# Shaping an antibody against a treble clef zinc finger

The target is a treble clef zinc finger domain-containing protein from Streptomyces nodosus, possibly one domain of it: MCGRTRSGNSRATPKPGRSLADLFPHVAAIWHPTLNGEVTPADVNPGSNKDRWWLCPRCRRAFLSTPHNRKRAALLCRSCSLS

The starting binder is an antibody Fv: VH: QVQLPESGPRLVKPSETLSLTCSVSGESISTRGHFWTWIRQHPGKGLEWIGNILGFIIPDYSPSLKTRLTISIDTSKNQFYLRLNSATAADTAVYYCARDVMILPSSRANGFAIDVWGQGTTVTVSS VL: DIVMTQSPLSLPVTPGEPASISCRSSQSLLDSDGITLLDWYLQKPGQSPQLLIYLVSNRASGVPDRFSGSGSGTYFTLKISRVEAEDVGVYYCMQFLKGPYTFGQGTKVEIK

Backbone model:
């Protein structure tokens, strides 16, 4: 049962110690505080492909991306990353 | 209520490091979307944003100070810090810690304002 | 850097009279989502700055309605309809559009 969730569902509940918040706290730090409703970084897998709201630490704008993309990318939004 | 007292040495010798602590009470320093900010005010002059840190790991610095400046957090102490290396007389100022908060939290277009300020601490850089 | 320029820098007033402070930015403060990112702060004598107006025209909690803000693009105005003795201090505009975030030079309001 270890390491397997139901068919790669991006909404699957993470195992204890394996959430975005647990494994990628620096990515979790830019999780948008209000636009994701009740869903927190502790509720999502780092490999999720579901769009979520993030807060750019430079321009402070909300932007859409997935946890999967954010764990691989710079912490800035696309516009701030290109400048 | 959130309070942000600053502390640290009031006199710093030239070429030494200016070090200040902001102790946050009334909220967790790890609150998402809150930027923990340093601002300074030179004698008889206006306000200068120095930099901030989001959460516990993501600093942003004024370009004019970036090469000398470090802002950091200790979440276990609920404090954030200012370190400014190679101090000169031009760094003499009142230093404020502050909190930037989201004003329009239900909108994708997020405005911010500085809603809490520390009382300020005067740092003099002098022989 | 976005340069913020205030006028006047010194504003002696008689109590009961209106006051007006202008703030000009070196570029538009309108963001791509239609929000203008300009705030006003007041620093009373011997105190830390406090938020007065946010997003051009919104009064912060506890700010009397004699204070109003207006403007768009690159030109902004803070007005006090009737100055009171407690309104003395230095008023700063600040842009939050683009780091480094910058303040105007300040306008010192004092009783003449």
């Amino acid at each position: 049962m270890c390491g397997r969730t139901r068919s790669g569902n991006s909404r699957a509940t993470p195992k204890p110690g394996r959430s975005l918040a647990d494994l990628f706290p620096h990515v979790a730090a830019i999780w948008h505080p209000t636009l994701n409703g009740e869903v927190t970084p502790a509720d999502v897998n780092p490999g999720s492909n579901k769009d979520r709201w993030w807060l750019c630490p430079r321009c402070r704008r909300a932007f859409l991306s997935t946890p999967h993309n954010r764990k691989r990318a710079a912490l800035l939004c696309r516009s701030c990353s290109l400048s | 209520q959130v309070q942000l007292p600053e502390s640290g040495p009031r006199l710093v010798k030239p070429s030494e490091t200016l070090s200040l602590t902001c102790s946050v009470s009334g909220e967790s320093i790890s609150t998402r979307g809150h930027f923990w900010t340093w601002i300074r005010q030179h004698p008889g002059k206006g306000l200068e944003w120095i930099g901030n840190i989001l959460g516990f790991i993501i600093p942003d610095y004024s370009p004019s100070l970036k090469t000398r400046l470090t802002i950091s957090i200790d979440t276990s102490k609920n404090q954030f810090y200012l370190r400014l290396n190679s101090a000169t007389a031009a760094d003499t100022a009142v230093y404020y810690c502050a909190r930037d908060v989201m004003i329009l939290p239900s909108s994708r277009a997020n405005g911010f304002a500085i809603d809490v300020w520390g009382q300020g601490t005067t740092v003099t850089v002098s022989s | 850097d976005i340069v913020m320029t205030q006028s006047p820098l010194s504003l002696p007033v008689t109590p009961g009279e209106p006051a007006s402070i202008s703030c000009r930015s070196s570029q538009s403060l309108l963001d791509s989502d239609g929000i203008t990112l300009l705030d006003w702060y007041l620093q009373k004598p011997g105190q830390s700055p406090q938020l007065l107006i946010y997003l051009v025209s919104n009064r912060a909690s506890g700010v009397p309605d004699r204070f109003s803000g207006s403007g768009s693009g690159t030109y902004f105005t803070l007005k006090i309809s009737r100055v009171e003795a407690e309104d003395v201090g230095v008023y700063y505009c600040m842009q939050f559009l683009k780091g480094p975030y910058t303040f105007g030079q300040g306008t010192k309001v004092e009783i003449k």

Residues are numbered sequentially along each chain. All structures and effects on binding are computed, and none has been tested experimentally.

The site includes the target's helical Pro25, His26 and Ala29, a loop from Trp31 to Leu35, and a stretch carrying Leu55, Pro57, Arg58, Arg60 and Arg61. Each trial is compared with the reference, the best design so far.

## Heavy-chain Pro105Phe

Pro105, in CDR-H3, rests against target Thr34 and forms a backbone hydrogen bond with it. Pro105Phe makes predicted binding weaker. Phenylalanine finds no lasting contact, perhaps because proline's rigid ring holds the loop in position.

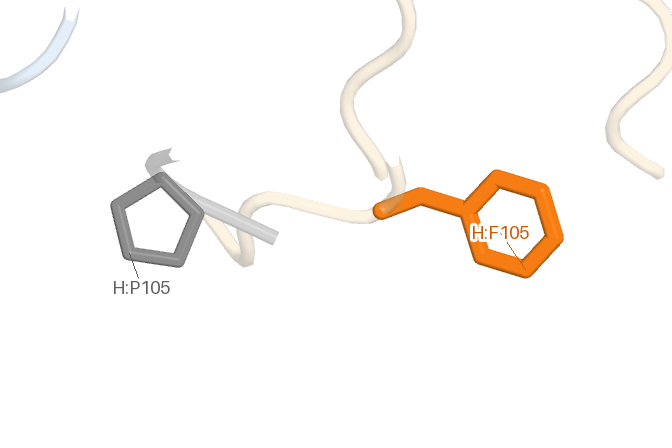
Heavy-chain Pro105Phe is overlaid on the old binder, with the old side chain gray, the new one orange, and no target residue (blue in other close-ups) near enough to draw. Throughout, dashed lines are the polar contacts of just the one model drawn; some don't hold up in repeat predictions, and the text doesn't count them.

## Heavy-chain Gly33Asn

Gly33, in CDR-H1, only grazes target Pro33 and Leu55. The Gly33Asn variant shows reduced binding in the model. Asparagine does pack against target Pro33, so contacts alone do not explain the loss; the loop may need glycine's backbone freedom.

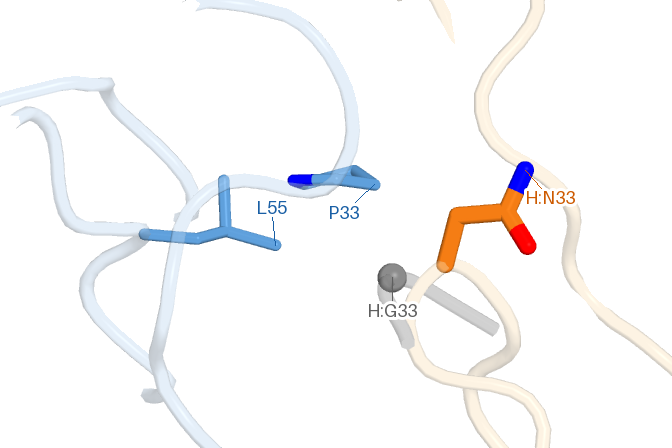
Heavy-chain Gly33Asn is shown with target Pro33 and Leu55.

## Heavy-chain Gly33Lys, Leu54Ile and Ser107Thr

Besides Gly33, this trial changes Leu54, which lies against target Pro57, and Ser107, which brushes target Leu35. Computed affinity following these replacements turns out lower. Lysine reaches target Pro33, isoleucine loosens the Pro57 contact, and threonine remains peripheral. The result fits a preference for glycine, although no single replacement can be blamed.

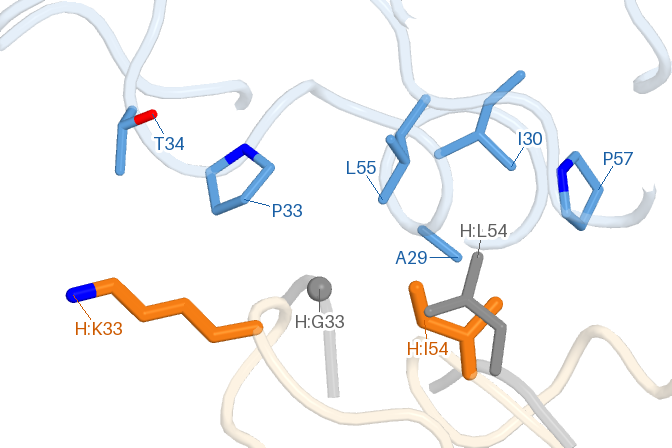
Heavy-chain Leu54Ile and Gly33Lys are shown with target Ala29, Ile30, Pro33, Thr34, Leu55 and Pro57.

## Heavy-chain Pro105Val

Here valine replaces the proline that contacts target Thr34. Applied to this binder, Pro105Val is predicted to be detrimental. Valine loses the contact just as phenylalanine does, suggesting that proline's backbone constraint matters more than side-chain size.

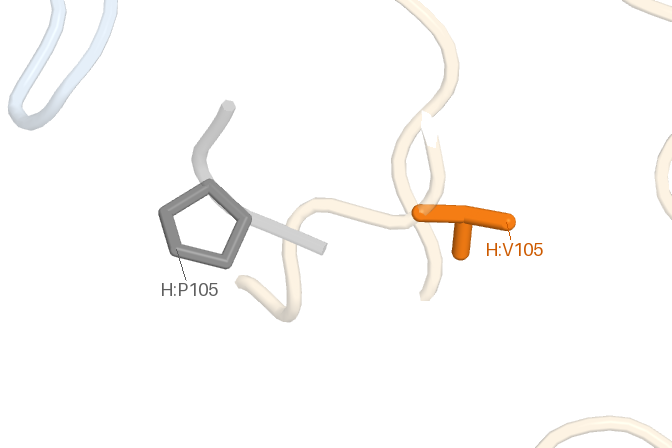
Heavy-chain Pro105Val is overlaid on the old binder, with no target residue near enough to draw.

## Heavy-chain Ile57Gly

Ile57, in CDR-H2, leans on target His26. With Ile57Gly, modelled binding improves, and this variant becomes the reference. Glycine scarcely meets the target, but neighboring heavy-chain Phe56 gains a backbone hydrogen bond to target His26. Removing a branched side chain probably lets the loop settle against the helix.

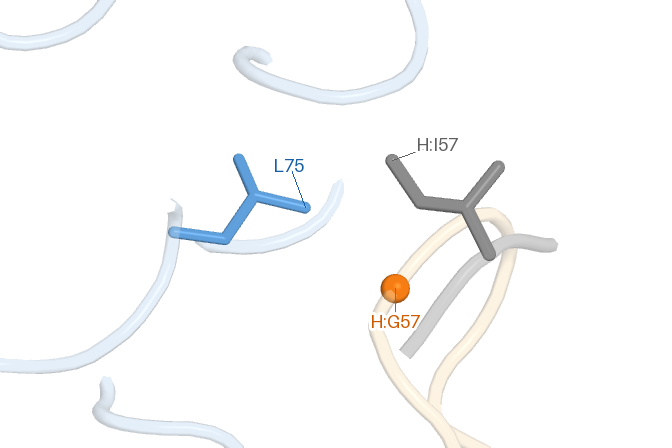
Heavy-chain Ile57Gly is shown with target Leu75.

## Heavy-chain Leu54Val, Phe56Ile and Phe112Ser

In the reference, Leu54 contacts target Ile30 and Pro57, Phe56 covers target Pro25, His26 and Ala29, and Phe112 lies against target Leu55 and Arg60. Together, the replacements make predicted binding weaker.

Valine keeps only Pro57, isoleucine keeps only Ala29, and serine trades packing for a hydrogen bond to Arg60. Heavy-chain Met102 also loses target His32 and Pro33. New contacts with target Arg58 apparently cannot offset so much lost nonpolar surface.

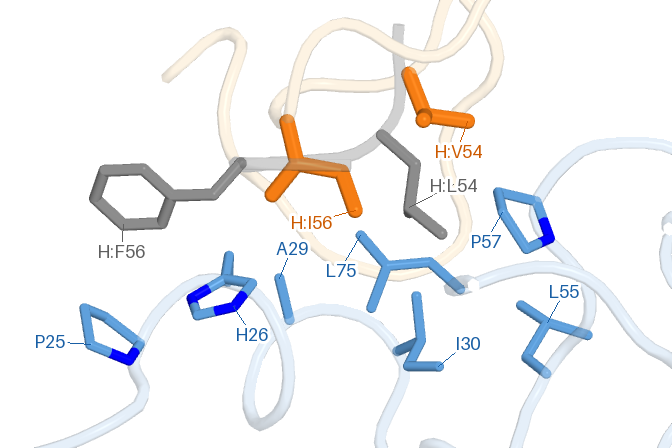
Heavy-chain Phe56Ile and Leu54Val are shown with target residues including Pro25, His26, Ala29, Ile30 and Pro57.

## Heavy-chain Arg32Leu

Arg32, in CDR-H1, packs against target Trp31 and Pro41. The Arg32Leu variant shows improved binding in the model and becomes the reference. Leucine nestles among target Ala29, Trp31 and Pro33, a largely nonpolar patch that probably suits it better than a charged side chain. Heavy-chain Asn110 also shifts its hydrogen bond from target His32 to the backbone of target Arg60.

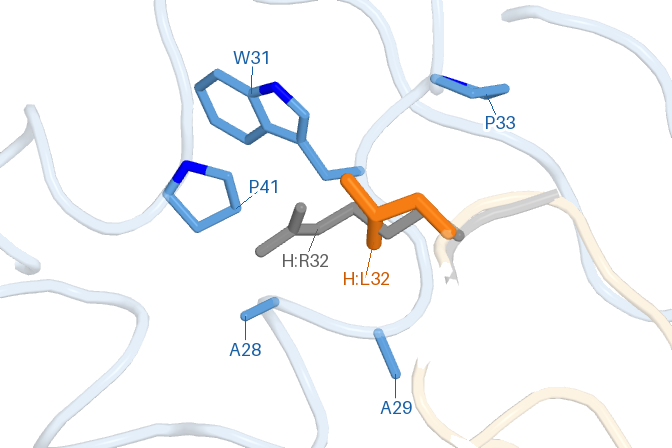
Heavy-chain Arg32Leu is shown with target Ala28, Ala29, Trp31, Pro33 and Pro41.

## Light-chain Asp31His

Asp31, in CDR-L1, now only skims target Arg61. Predicted affinity following Asp31His turns out essentially unchanged, so the reference stays. Histidine packs against Arg61 while light-chain Ser32 loses its hydrogen bond to that residue, and the two effects may cancel.

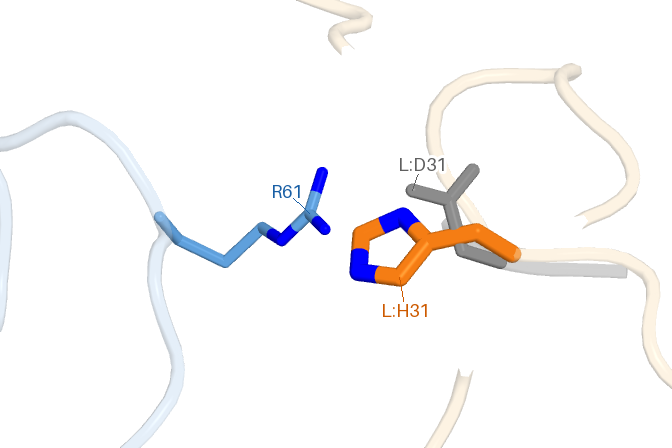
Light-chain Asp31His is shown with target Arg61.

## Heavy-chain Phe35Gly and Gly57Ser, light-chain Asp33Arg

Heavy-chain Phe35 spans target Leu55, Pro57 and Arg60, heavy-chain Gly57 makes little contact, and light-chain Asp33 forms a salt bridge with target Arg61. This combination is predicted to be detrimental to binding.

Glycine gives up the ring's packing, serine adds only glancing contacts, and arginine loses the salt bridge. Heavy-chain Asn52 and light-chain Tyr101 also lose their hydrogen bonds to target Arg60. The missing ring is a plausible cause, but its effect is not isolated.

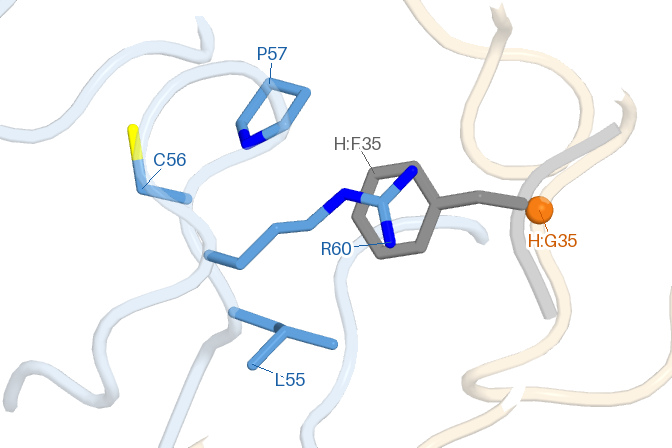
Heavy-chain Phe35Gly is shown with target Leu55, Cys56, Pro57 and Arg60.

## Heavy-chain Asn110Gly

Asn110, in CDR-H3, packs against target Arg60 and Arg61 and hydrogen-bonds to the Arg60 backbone. With Asn110Gly, computed binding is about the same, and the reference stays. Glycine surrenders most of that contact, but heavy-chain Arg108 gains a backbone-to-backbone hydrogen bond with target Ala62, which may compensate.

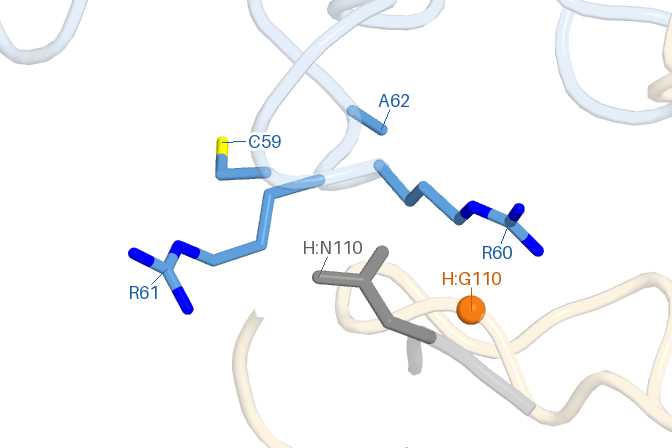
Heavy-chain Asn110Gly is shown with target Cys59, Arg60, Arg61 and Ala62.

## Heavy-chain Leu54Phe, Ile58Trp and Phe112Ile

Leu54 contacts target Ile30 and Pro57, Ile58 contacts target Leu75 and Leu76, and Phe112 contacts target Leu55 and Arg60. These replacements make predicted binding much weaker.

Both new rings touch more of the target, but isoleucine loses Leu55, and heavy-chain Asn52 and Asn110 lose their hydrogen bonds to Arg60. Extra bulk in CDR-H2 may displace the surrounding interface.

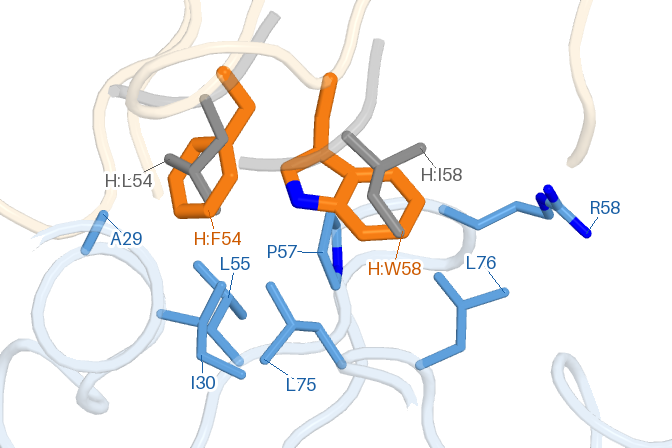
Heavy-chain Leu54Phe and Ile58Trp are shown with target residues including Ile30, Leu55, Pro57, Leu75 and Leu76.

## Heavy-chain Asn52Arg, Leu54Phe and Ile58Val

Asn52 hydrogen-bonds to target Arg60, while Leu54 and Ile58 supply the nonpolar contacts just described. This variant shows greatly reduced binding in the model. Its placement on the target is too uncertain to read contacts from. An arginine facing Arg60 could be repulsive, and Leu54Phe is common to both large losses, but neither explanation is tested alone.

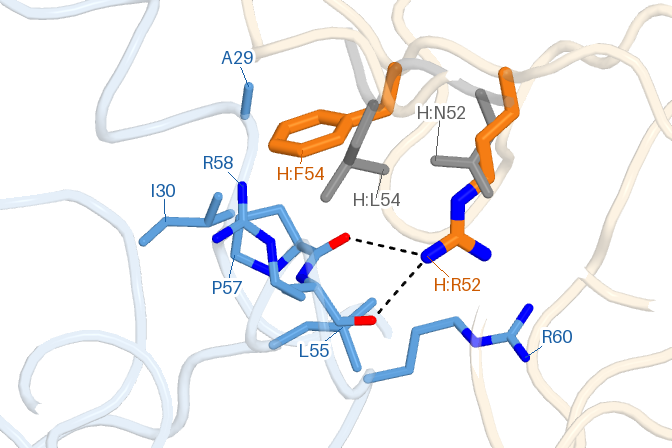
Heavy-chain Leu54Phe and Asn52Arg are shown with target residues including Ile30, Pro57, Arg58 and Arg60.

## Heavy-chain Asn52Asp and Gly55Gln, light-chain Asp31Lys

Heavy-chain Asn52 bonds to target Arg60, while heavy-chain Gly55 and light-chain Asp31 lightly touch target Ala29 and Arg61, respectively. Expected affinity following these replacements turns out lower.

Aspartate forms a salt bridge with Arg60 and glutamine packs against Ala29. Lysine, however, finds no stable partner, and light-chain Asp33 loses its bridge to Arg61. Charge repulsion or the loss of a flexible glycine may outweigh the gains.

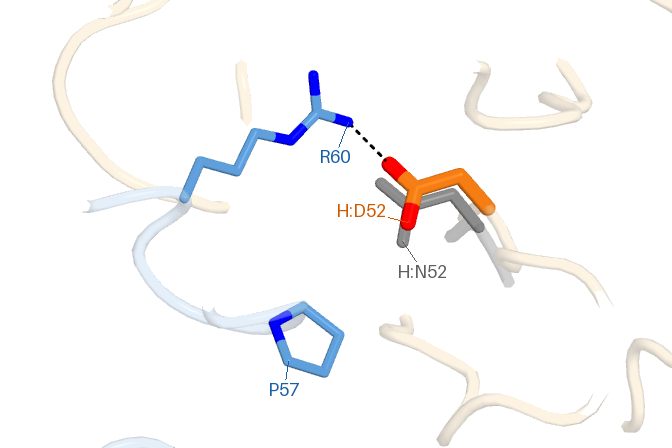
Heavy-chain Asn52Asp is shown with target Pro57 and Arg60.

## Heavy-chain Met102Gln

Met102, in CDR-H3, lies across target His32, Pro33 and Leu55. Met102Gln is predicted to be roughly neutral, so the reference stays. Glutamine makes only light contact, and heavy-chain Asn110 loses its hydrogen bond, while heavy-chain Leu32 gains target Pro41. Methionine's packing appears dispensable.

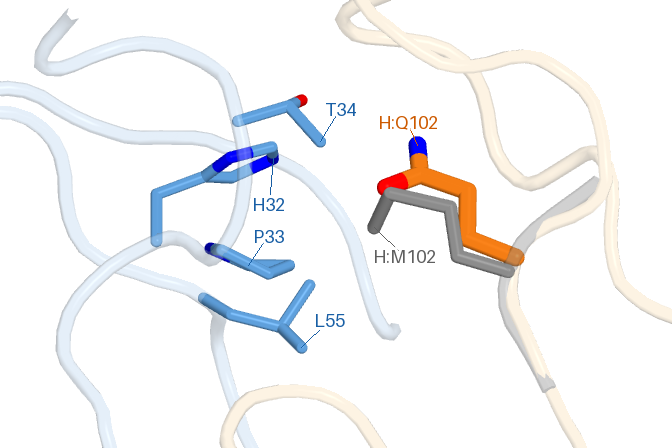
Heavy-chain Met102Gln is shown with target His32, Pro33, Thr34 and Leu55.

## Heavy-chain Asp60Asn, light-chain Asp33Asn and Phe96Gln

Heavy-chain Asp60 and light-chain Asp33 form salt bridges with target Arg58 and Arg61, respectively. Light-chain Phe96, in CDR-L3, hardly reaches target Arg60. With these replacements, predicted binding improves, giving a new reference.

Heavy-chain Asn60 hydrogen-bonds to target Arg58 and the backbone of target Pro57. Light-chain Gln96 bonds to target Arg60, while heavy-chain Asn52 loses that bond and light-chain Asn33 has no steady partner. Well-placed amides may be worth more here than salt bridges, which carry a higher cost for shedding water, though the credit cannot be divided.

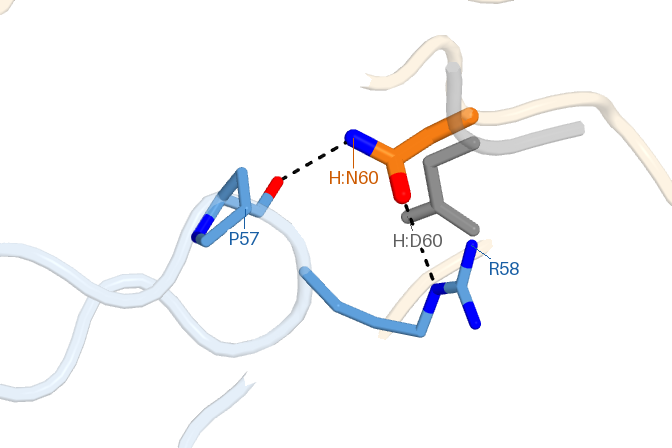
Heavy-chain Asp60Asn is shown with target Pro57 and Arg58.

## The resulting design

The best design carries heavy-chain Arg32Leu, Ile57Gly and Asp60Asn with light-chain Asp33Asn and Phe96Gln. Its interface is modelled with confidence, and it is predicted to bind far better than the starting antibody.

Its sequence is: VH: QVQLPESGPRLVKPSETLSLTCSVSGESISTLGHFWTWIRQHPGKGLEWIGNILGFGIPNYSPSLKTRLTISIDTSKNQFYLRLNSATAADTAVYYCARDVMILPSSRANGFAIDVWGQGTTVTVSS VL: DIVMTQSPLSLPVTPGEPASISCRSSQSLLDSNGITLLDWYLQKPGQSPQLLIYLVSNRASGVPDRFSGSGSGTYFTLKISRVEAEDVGVYYCMQQLKGPYTFGQGTKVEIK

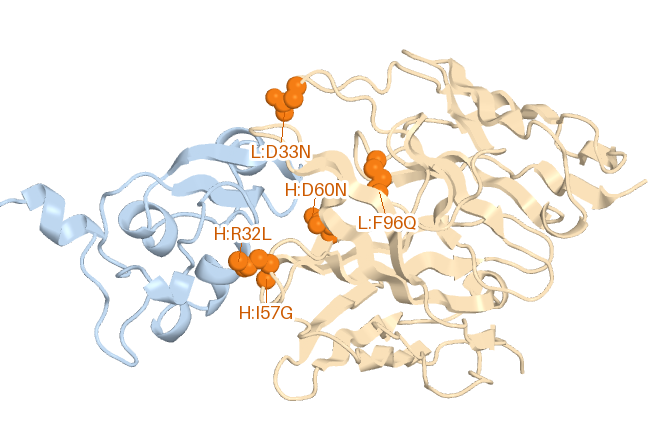
The final complex is shown with the target pale blue, the binder pale orange, and side chains that differ from the start as orange spheres.

## What this target wants from a binder

The predictions favor surrounding target Arg60 with both rings and polar partners. Heavy-chain Phe35 and Phe112 pack against it and target Leu55, heavy-chain Asp100 supplies a salt bridge, and light-chain Gln96 and Tyr101 supply hydrogen bonds. An amide at heavy-chain 60 suits target Pro57 and Arg58, whereas a salt bridge to target Arg61 appears optional.

On the nonpolar surfaces, they favor heavy-chain Leu32 beside target Trp31 and Pro33, Leu54 against Ile30 and Pro57, Phe56 on Pro25 and His26, and Ile58 on Leu75 and Leu76. Heavy-chain Gly33, Gly57 and Pro105 are preferred, probably for loop shape, while heavy-chain 102 and 110 and light-chain 31 tolerate some change.

The predictions argue against replacing heavy-chain Gly33 or Pro105. More tentatively, because the evidence comes from combined replacements, they disfavor removing the interface phenylalanines, crowding heavy-chain 54 and 58 with large rings, and placing positive charges near the target's arginines.